User: How does this 84-residue minibinder sit on its target, a Bradyrhizobium solute-binding protein family 3/N-terminal domain-containing protein?

Target: MHFVIPKLLVTLLATAVYSSPAFAQAESRLLASIRKVGEVKVAIVSAPPYVVISPSGEATGYGVEIVNLALKGMGLPPMTPVLLAWGAQFPALQAHQVDFVASGQHYTEVHCKVAVYSGPYFVQQSGLYVLPGNPKHLTGVAQIAQNPDIKLAIVAGGSYEPEALRQGVKTEQLVRVPDIQAGAVTVTGGRSEALLLGQVAIPHPEQKGLDFVLDKQSPVYGYGAIFRKEDVSFRDAFNEQLNLLRSNGIMKELLEKSWKEGFEYTRDFNWDLLSKLTKAGDMVPGCE

Starting design: RKKIKLREFFSSMTKESFESLLEYFEAKFEEMGINPEDYDFDEEIVKEFLENVNIEEFNRQADNPRFYVLMYYIAKYMLKERRE

Computed backbone of the complex, before any changes:
């Protein structure tokens, strides 16, 4: 093969651009602030098994481990976790009470308008929790939209109701419930034929009298860290560490450790996507 | 002491950060189908909330649509204060 020079030049150019003296000399204010303070404050929330908060306040799980490895690759200490409810995280970011958010919020157009993201470090689709054996032979939201006699349970105030309506499910088909447990009971009790949730929302669904049917037409929801728009240089450096973890197999190893908590059926799908997704714009066009 | 007031919590935000926060809440209201004018938050209520409510109560209520609307009016009030 006699085209080594073009490949080496492209590799050197890409490496030089990323690690160039000019880029390194233009360190973000966030990186400088973190180095001065000696800690990285990261907003998180309990989301087992991805983020697990102990009674003593220690944070563990895949979402904590992958972020801490990326920080280590940047020469930074592990995160100082700041526990905040979902709705408080963006205000805290803008108030500089945290350096970034890594709570596992999926990419949204709303956040893309006002923030920048890392590339994803996990993904999921949604699907249907149904009676064992799937007696109605349900396949997803689009099929339910075409069958007006099928009732679909939706947790009120969640993100799945807008998606169901967008796909043509009628409001008369929706059974709105206050939480996941109430939704599960509507299915086992026969008030609805399905409960629409993310594929990891009810671990071990057979223990609750349910089966899960993946909706293959579901959007893929991506999850990454959230940064202020002025901190894009820090985000880029963080994202390059995620890309290294993606390419060297460590991200896969960490995901495999987390999949034992009832996520086995998502294992190969998640990795097939994550191995190819390097930026938020791969998931939501226009997101940085 | 593990409780800080909302005024202290927001004390480090810049004008640009409050403008970004307003844009965020306006987009959230459109997504949620909420008209913030349907909520009766006048300036005196906003001041009372800033001075007397701690971040832990906000954190507990942060997924409640009423508290999104309150935070919107807090951001508007804080932005007005910075101009003065």
């Amino acid at each position: 093969m006699h085209f080594v020079i073009p490949k080496l030049l492209v590799t050197l150019l890409a490496t030089a651009v990323y690690s160039s003296p000019a880029f390194a000399q233009a360190e973000s204010r966030l990186l400088a602030s973190i180095r001065k303070v000696g800690e990285v404050k990261v907003a998180i929330v309990s989301a087992p098994p991805y983020v697990v908060i102990s009674p003593s306040g220690e944070a563990t799980g895949y979402g904590v481990e992958i972020v801490n490895l990326a920080l280590k690759g940047m020469g930074l200490p592990p995160m100082t976790p700041v526990l905040l409810a979902w709705g408080a995280q963006f205000p805290a970011l803008q108030a500089h009470q945290v350096d970034f958010v890594a709570s596992g919020q999926h990419y949204t157009e709303v956040h893309c308008k006002v923030a920048v993201y890392s590339g994803p470090y996990f993904v999921q689709q949604s699907g249907l929790y149904v009676l064992p054996g799937n007696p109605k032979h349900l396949t997803g939201v689009a099929q339910i939209a075409q069958n007006p006699d099928i009732k679909l349970a939706i947790v009120a105030g969640g993100s799945y109701e807008p998606e169901a309506l967008r796909q043509g499910v009628k409001t008369e088909q929706l059974v709105r419930v206050p939480d996941i447990q109430a939704g599960a009971v509507t299915v086992t009790g026969g008030r609805s034929e399905a409960l629409l949730l993310g594929q990891v929302a009810i671990p071990h669904p057979e223990q609750k009298g349910l089966d899960f049917v993946l909706d293959k037409q579901s959007p893929v929801y991506g999850y990454g860290a959230i940064f202020r728009k002025e901190d894009v240089s820090f985000r880029d450096a963080f994202n390059e560490q995620l890309n290294l973890l993606r390419s060297n197999g460590i991200m896969k190893e960490l995901l495999e450790k987390s999949w034992k908590e009832g996520f086995e059926y998502t294992r190969d799908f998640n990795w097939d996507l994550l191995s190819k997704l390097t930026k938020a714009g791969d998931m939501v066009p226009g997101c940085e | 002491r593990k409780k800080i007031k909302l005024r202290e919590f927001f004390s480090s935000m810049t004008k640009e950060s409050f403008e970004s926060l307003l844009e965020y809440f306006e987009a959230k209201f459109e997504e949620m189908g909420i008209n913030p004018e349907d909520y009766d938050f006048d300036e005196e209520i906003v001041k009372e909330f800033l001075e007397n409510v701690n971040i832990e109560e906000f954190n507990r209520q942060a997924d409640n649509p009423r508290f999104y609307v309150l935070m919107y009016y807090i951001a508007k009030y804080m932005l007005k204060e910075r101009r003065e």

Expert: The binder's Phe9, Met13, Leu21 and Tyr24 cover the target helix around Phe90 to Ala95. Binder helix 2 also lies against target Val110, His111 and Val114, while binder Phe58, Asn59 and Tyr68 meet the target between Leu84 and Ala88. All structures and binding changes here are computed predictions, not observations.

User: Any binding penalty from S17N?

Expert: None; it's a large predicted bonus. In binder helix 2, Ser17 rests against target Gln94 and hydrogen-bonds to its backbone. Asn17 keeps the packing but bonds to target Glu230 instead, and binder Ser20 loses its bond to Gln94. The longer amide probably reaches a partner that serine cannot. This candidate becomes the running best.

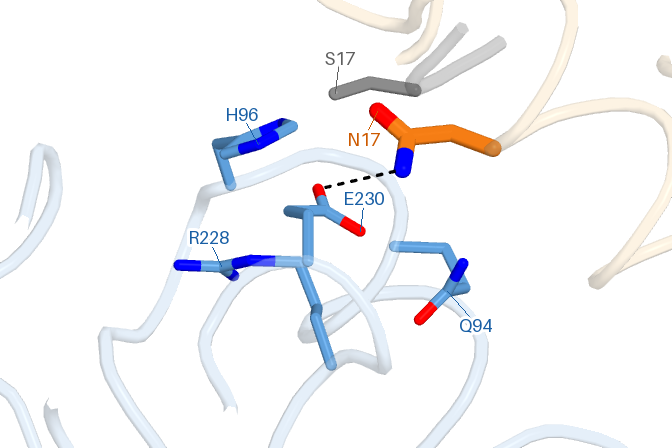
S17N near target Gln94 and Glu230, with the old side chain gray, the new one orange and target residues blue. Only one of the repeated predictions is pictured each time, with dashes for its possible hydrogen bonds; a bond that most other predictions lack is treated as absent in the text.

User: Tell me if K28E compromises binding.

Expert: Yes, predicted binding is badly compromised, so Lys28 stays in binder helix 2. Glutamate trades its packing against target Val110 for a hydrogen bond to target His111, and binder Tyr24 also loses Val110. Covering that nonpolar side chain may be worth more than the new bond.

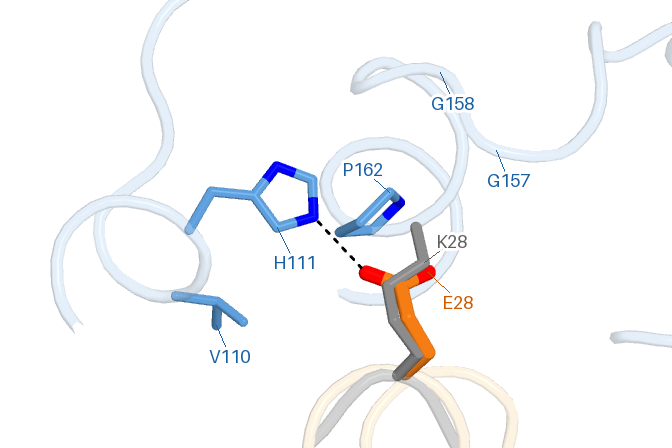
K28E near target Val110 and His111.

User: I'm curious whether M13L with Y24F leaves the target bound more firmly than the running best does.

Expert: No, far less firmly, by prediction. Met13, in a binder loop, touches target Gln94 and Ala95, while binder Tyr24 sits against target Phe90, Val110, His111 and Val114. Branching one side chain and removing the other's hydroxyl look mild, yet the candidate cannot be placed reliably. Neither mutation can be blamed alone.

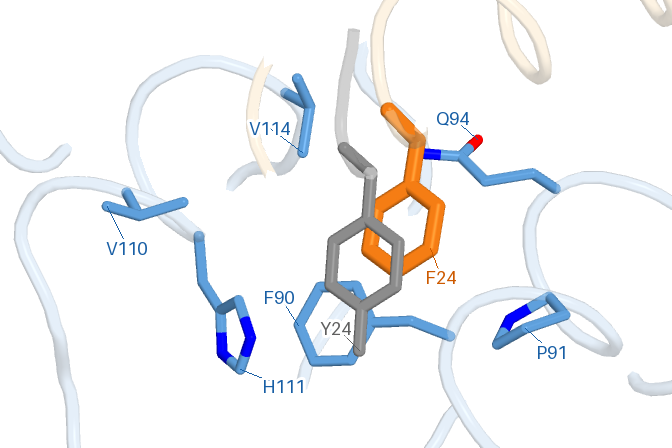
Y24F among target Phe90, Val110, His111 and Val114.

User: Say whether M13I with E31K hurts or helps binding.

Expert: It hurts greatly in the prediction. Isoleucine puts a stiffer side chain where binder Met13 meets target Gln94 and Ala95, and lysine reverses the charge of helix 2's Glu31, which lies against target Pro162. No dependable arrangement emerges, so the cause stays open.

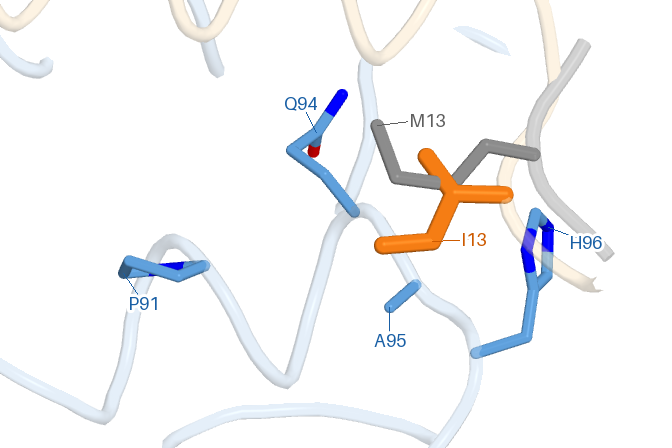
M13I overlaid on the running best's pose, near target Gln94 and Ala95.

User: Rank N17R with N59T against the running best: which binds more strongly?

Expert: The running best is predicted to, by far. The candidate removes two binder amides: Asn17, bonded to target Glu230, and helix 4's Asn59, which touches target Leu84 and bonds to the Ala85 backbone. Arginine might seem a natural partner for glutamate, but there is no trustworthy pose to show such a pairing.

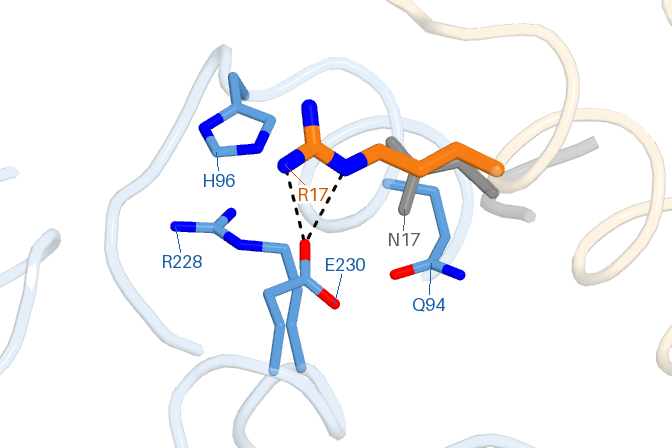
N17R near target Gln94, Arg228 and Glu230.

User: Any binding penalty from P65N?

Expert: Yes, a predicted penalty. Pro65, in binder helix 5, has no lasting target contact, and asparagine only grazes target Arg176. The contacts don't explain the loss, though proline's rigidity may help shape the binder. Proline stays.

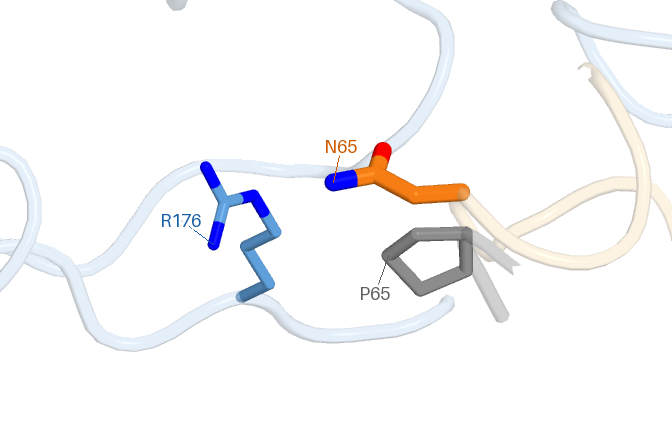
P65N with target Arg176.

User: Tell me if L21I compromises binding.

Expert: Yes, modelled binding suffers severely. Leu21, in binder helix 2, nestles against target Phe90 and Pro91, whereas the isoleucine candidate finds no convincing placement. Both are hydrophobic, so shape is the likely issue: isoleucine branches nearer the backbone, which may spoil the fit or strain the helix.

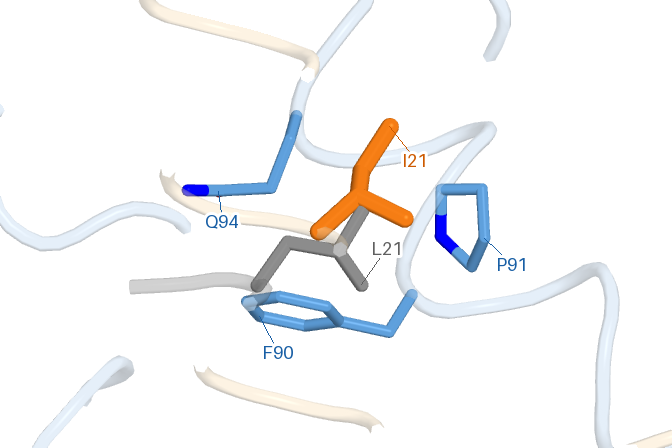
L21I beside target Phe90 and Pro91.

User: I'd appreciate your insight: does M13F with A62P hold the target more firmly than the running best?

Expert: No, the computed hold is much weaker. A bulky ring replaces binder Met13 beside target Gln94 and Ala95, and proline replaces helix 4's Ala62, which brushes target Ala85 and Ala156. Crowding or a disturbed helix could be responsible, but the pose is too uncertain to tell.

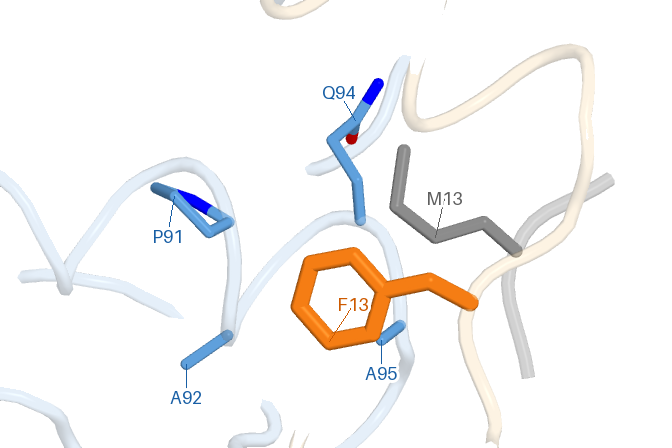
M13F near target Pro91, Gln94 and Ala95.

User: Say whether N17T hurts or helps.

Expert: It hurts predicted binding sharply. Binder Asn17 spans target Gln94 and Glu230; with threonine, no reliable complex is found. Threonine may be too short to reach Glu230. Since the equally short serine does give a pose, branching probably matters too.

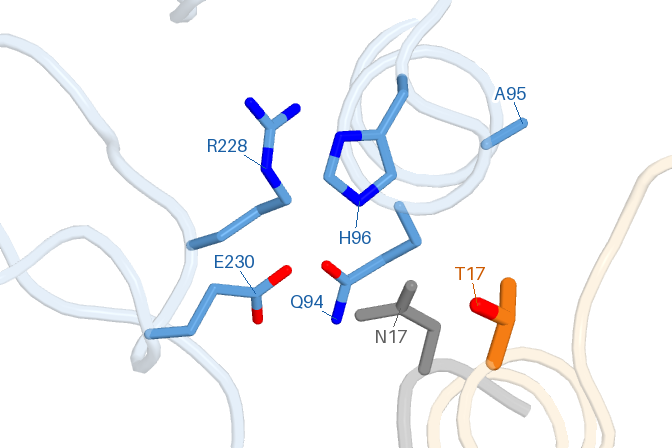
N17T near target Gln94 and Glu230.

User: Rank N59W with Y68L against the running best.

Expert: They look about equivalent in predicted binding, so the running best stands. Binder Trp59 keeps target Leu84 and adds Ala88, but lacks asparagine's bond to the Ala85 backbone. Binder Leu68 only skims target Gly87, where tyrosine packs. Binder Ser20 and Phe58 also lose target Val114 and Pro91, respectively. The larger ring may offset these losses.

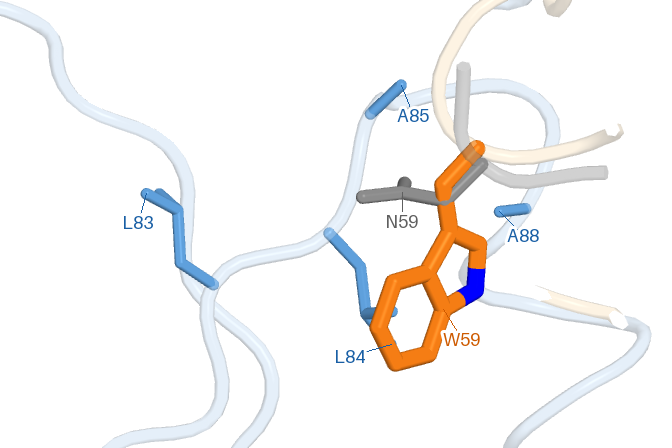
N59W near target Leu84, Ala85 and Ala88.

User: Any binding penalty from S20N with M32R?

Expert: None; the prediction is a bonus, and both helix 2 mutations are carried forward. Asn20 packs against target Val114 in place of serine's bond to its backbone. Met32 lightly touches several target residues, including Glu161 and Arg176, whereas Arg32 has no settled partner here. Binder Asn17 gains a hydrogen bond to target Gln94, perhaps outweighing binder Tyr24's loss of target Val110 and Val114. The credit cannot be divided.

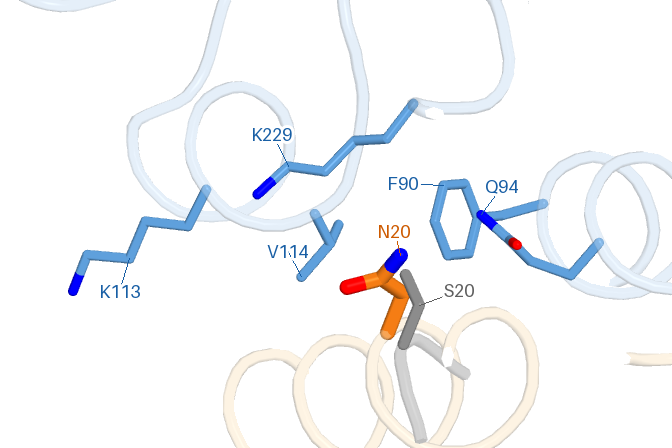
S20N near target Gln94 and Val114.

User: Tell me if Y24M with Y68L compromises binding.

Expert: Yes, heavily, according to the prediction. Binder Met24 retains tyrosine's contacts with target Phe90 and His111, but binder Leu68 loses target Gly87. Binder Asp63 gains target Ala156, while binder Arg32 comes near the similarly positive target Arg176. Y68L is tolerated alongside N59W, which casts suspicion on losing the ring at 24 without proving it.

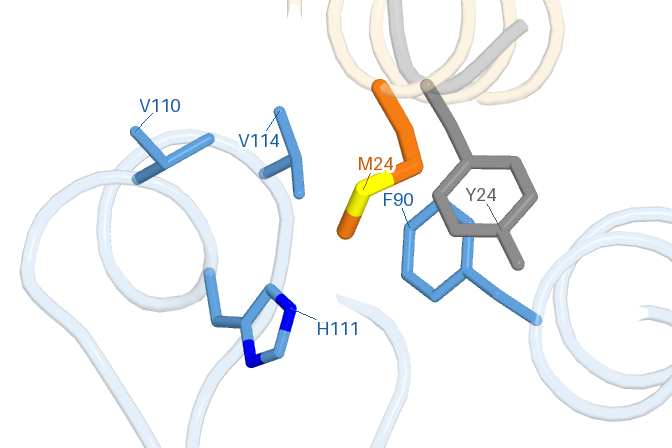
Y24M near target Phe90 and His111.

User: I'm curious whether F9Y with A27R binds more firmly than the running best.

Expert: No, it is expected to bind far less firmly. Phe9, in binder helix 1, covers target Pro91, Ala92, Ala95 and Gln97, and helix 2's Ala27 meets target Val110. Both mutations add bulk and polarity at largely nonpolar contacts, possibly explaining why the candidate has no credible placement.

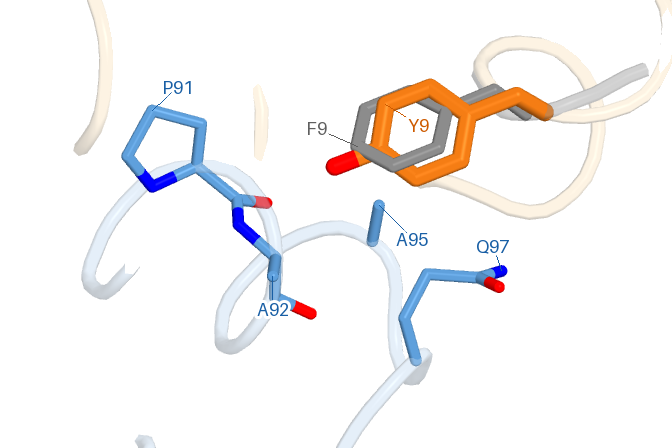
F9Y overlaid on the running best's pose, near target Pro91, Ala92, Ala95 and Gln97.

User: Say whether S12G with M71I hurts or helps.

Expert: It helps predicted binding, and both join the running best. The binder loop gives up Ser12's bond to the target Ala95 backbone, and Gly12 just brushes target His96. Position 71, in binder helix 5, has no stable target contact before or after. Binder Phe9 gains a backbone hydrogen bond to target Gln97, and binder Phe10 settles onto target Pro91 and Ala95, though binder Tyr68 leaves target Gly87. A freer loop or altered internal packing might reseat helix 1.

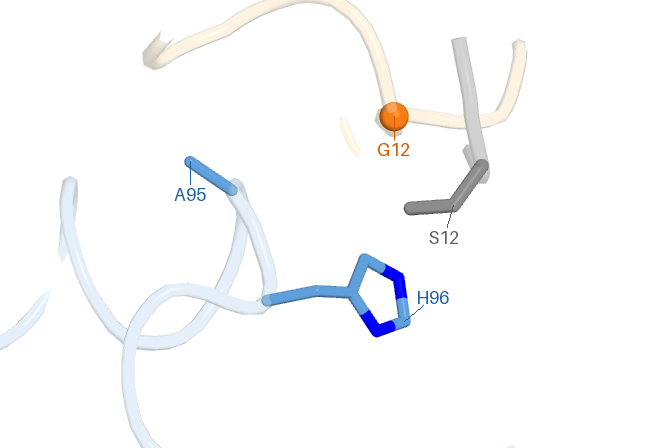
S12G near target Ala95 and His96.

User: Rank F10Y with E16Q against the running best.

Expert: The running best has much stronger predicted binding. Gln16, in binder helix 2, removes a negative charge near target Glu230, but binder Tyr10 keeps only target Ala95, losing Pro91. Binder Phe58 loses target Ala88 and Pro91, and binder Arg32 loses the salt bridge to target Glu161 that it has in the running best. New contacts from binder Phe25 and Ile71 to Pro91, and from binder Tyr68 to target Gly87, apparently don't compensate. Either mutation could drive this shift.

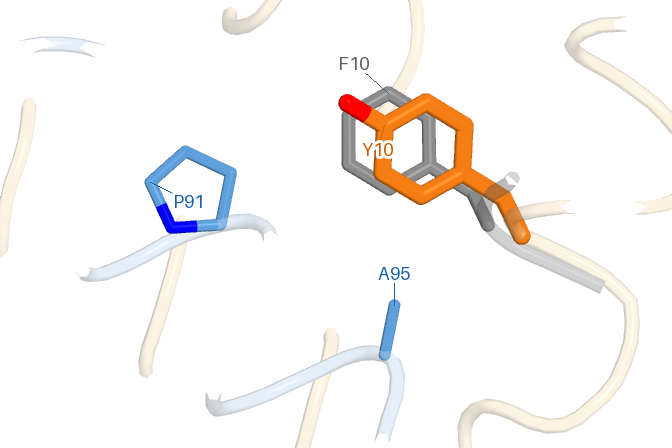
F10Y beside target Pro91 and Ala95.

User: Which design comes out best overall?

Expert: The one carrying S12G, S17N, S20N, M32R and M71I. Its interface is confidently modelled, and its predicted binding is far better than the starting design's.

Final design: RKKIKLREFFSGMTKENFENLLEYFEAKFEERGINPEDYDFDEEIVKEFLENVNIEEFNRQADNPRFYVLIYYIAKYMLKERRE

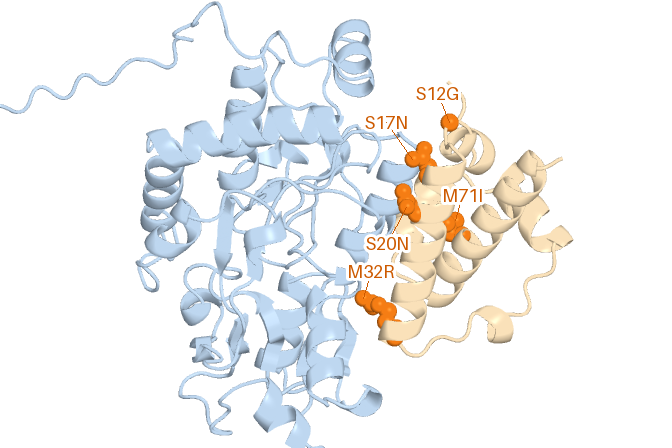
The final complex, with the target pale blue, the binder pale orange and side chains that differ from the start as orange spheres.

User: What does this target want from a binder?

Expert: The predictions favor close hydrophobic cover of the target helix from Ala88 to Ala95, supplied by binder Phe9, Phe10, Met13, Leu21, Tyr24 and Phe58, with the small binder Ala27 against target Val110. Beside that patch they favor an amide at binder position 17, bonding to target Gln94 and Glu230, the clearest single gain. Binder Asn20 meets target Val114, binder Arg32 pairs with target Glu161, and binder Asn59 and Asp63 bond to the target's backbone.

In the binder, they disfavor threonine at 17, isoleucine at 21, glutamate at 28 and asparagine at 65. Replacing Met13 or Tyr24, or adding hydroxyls to Phe9 or Phe10, also looks risky, although that evidence comes only from paired mutations.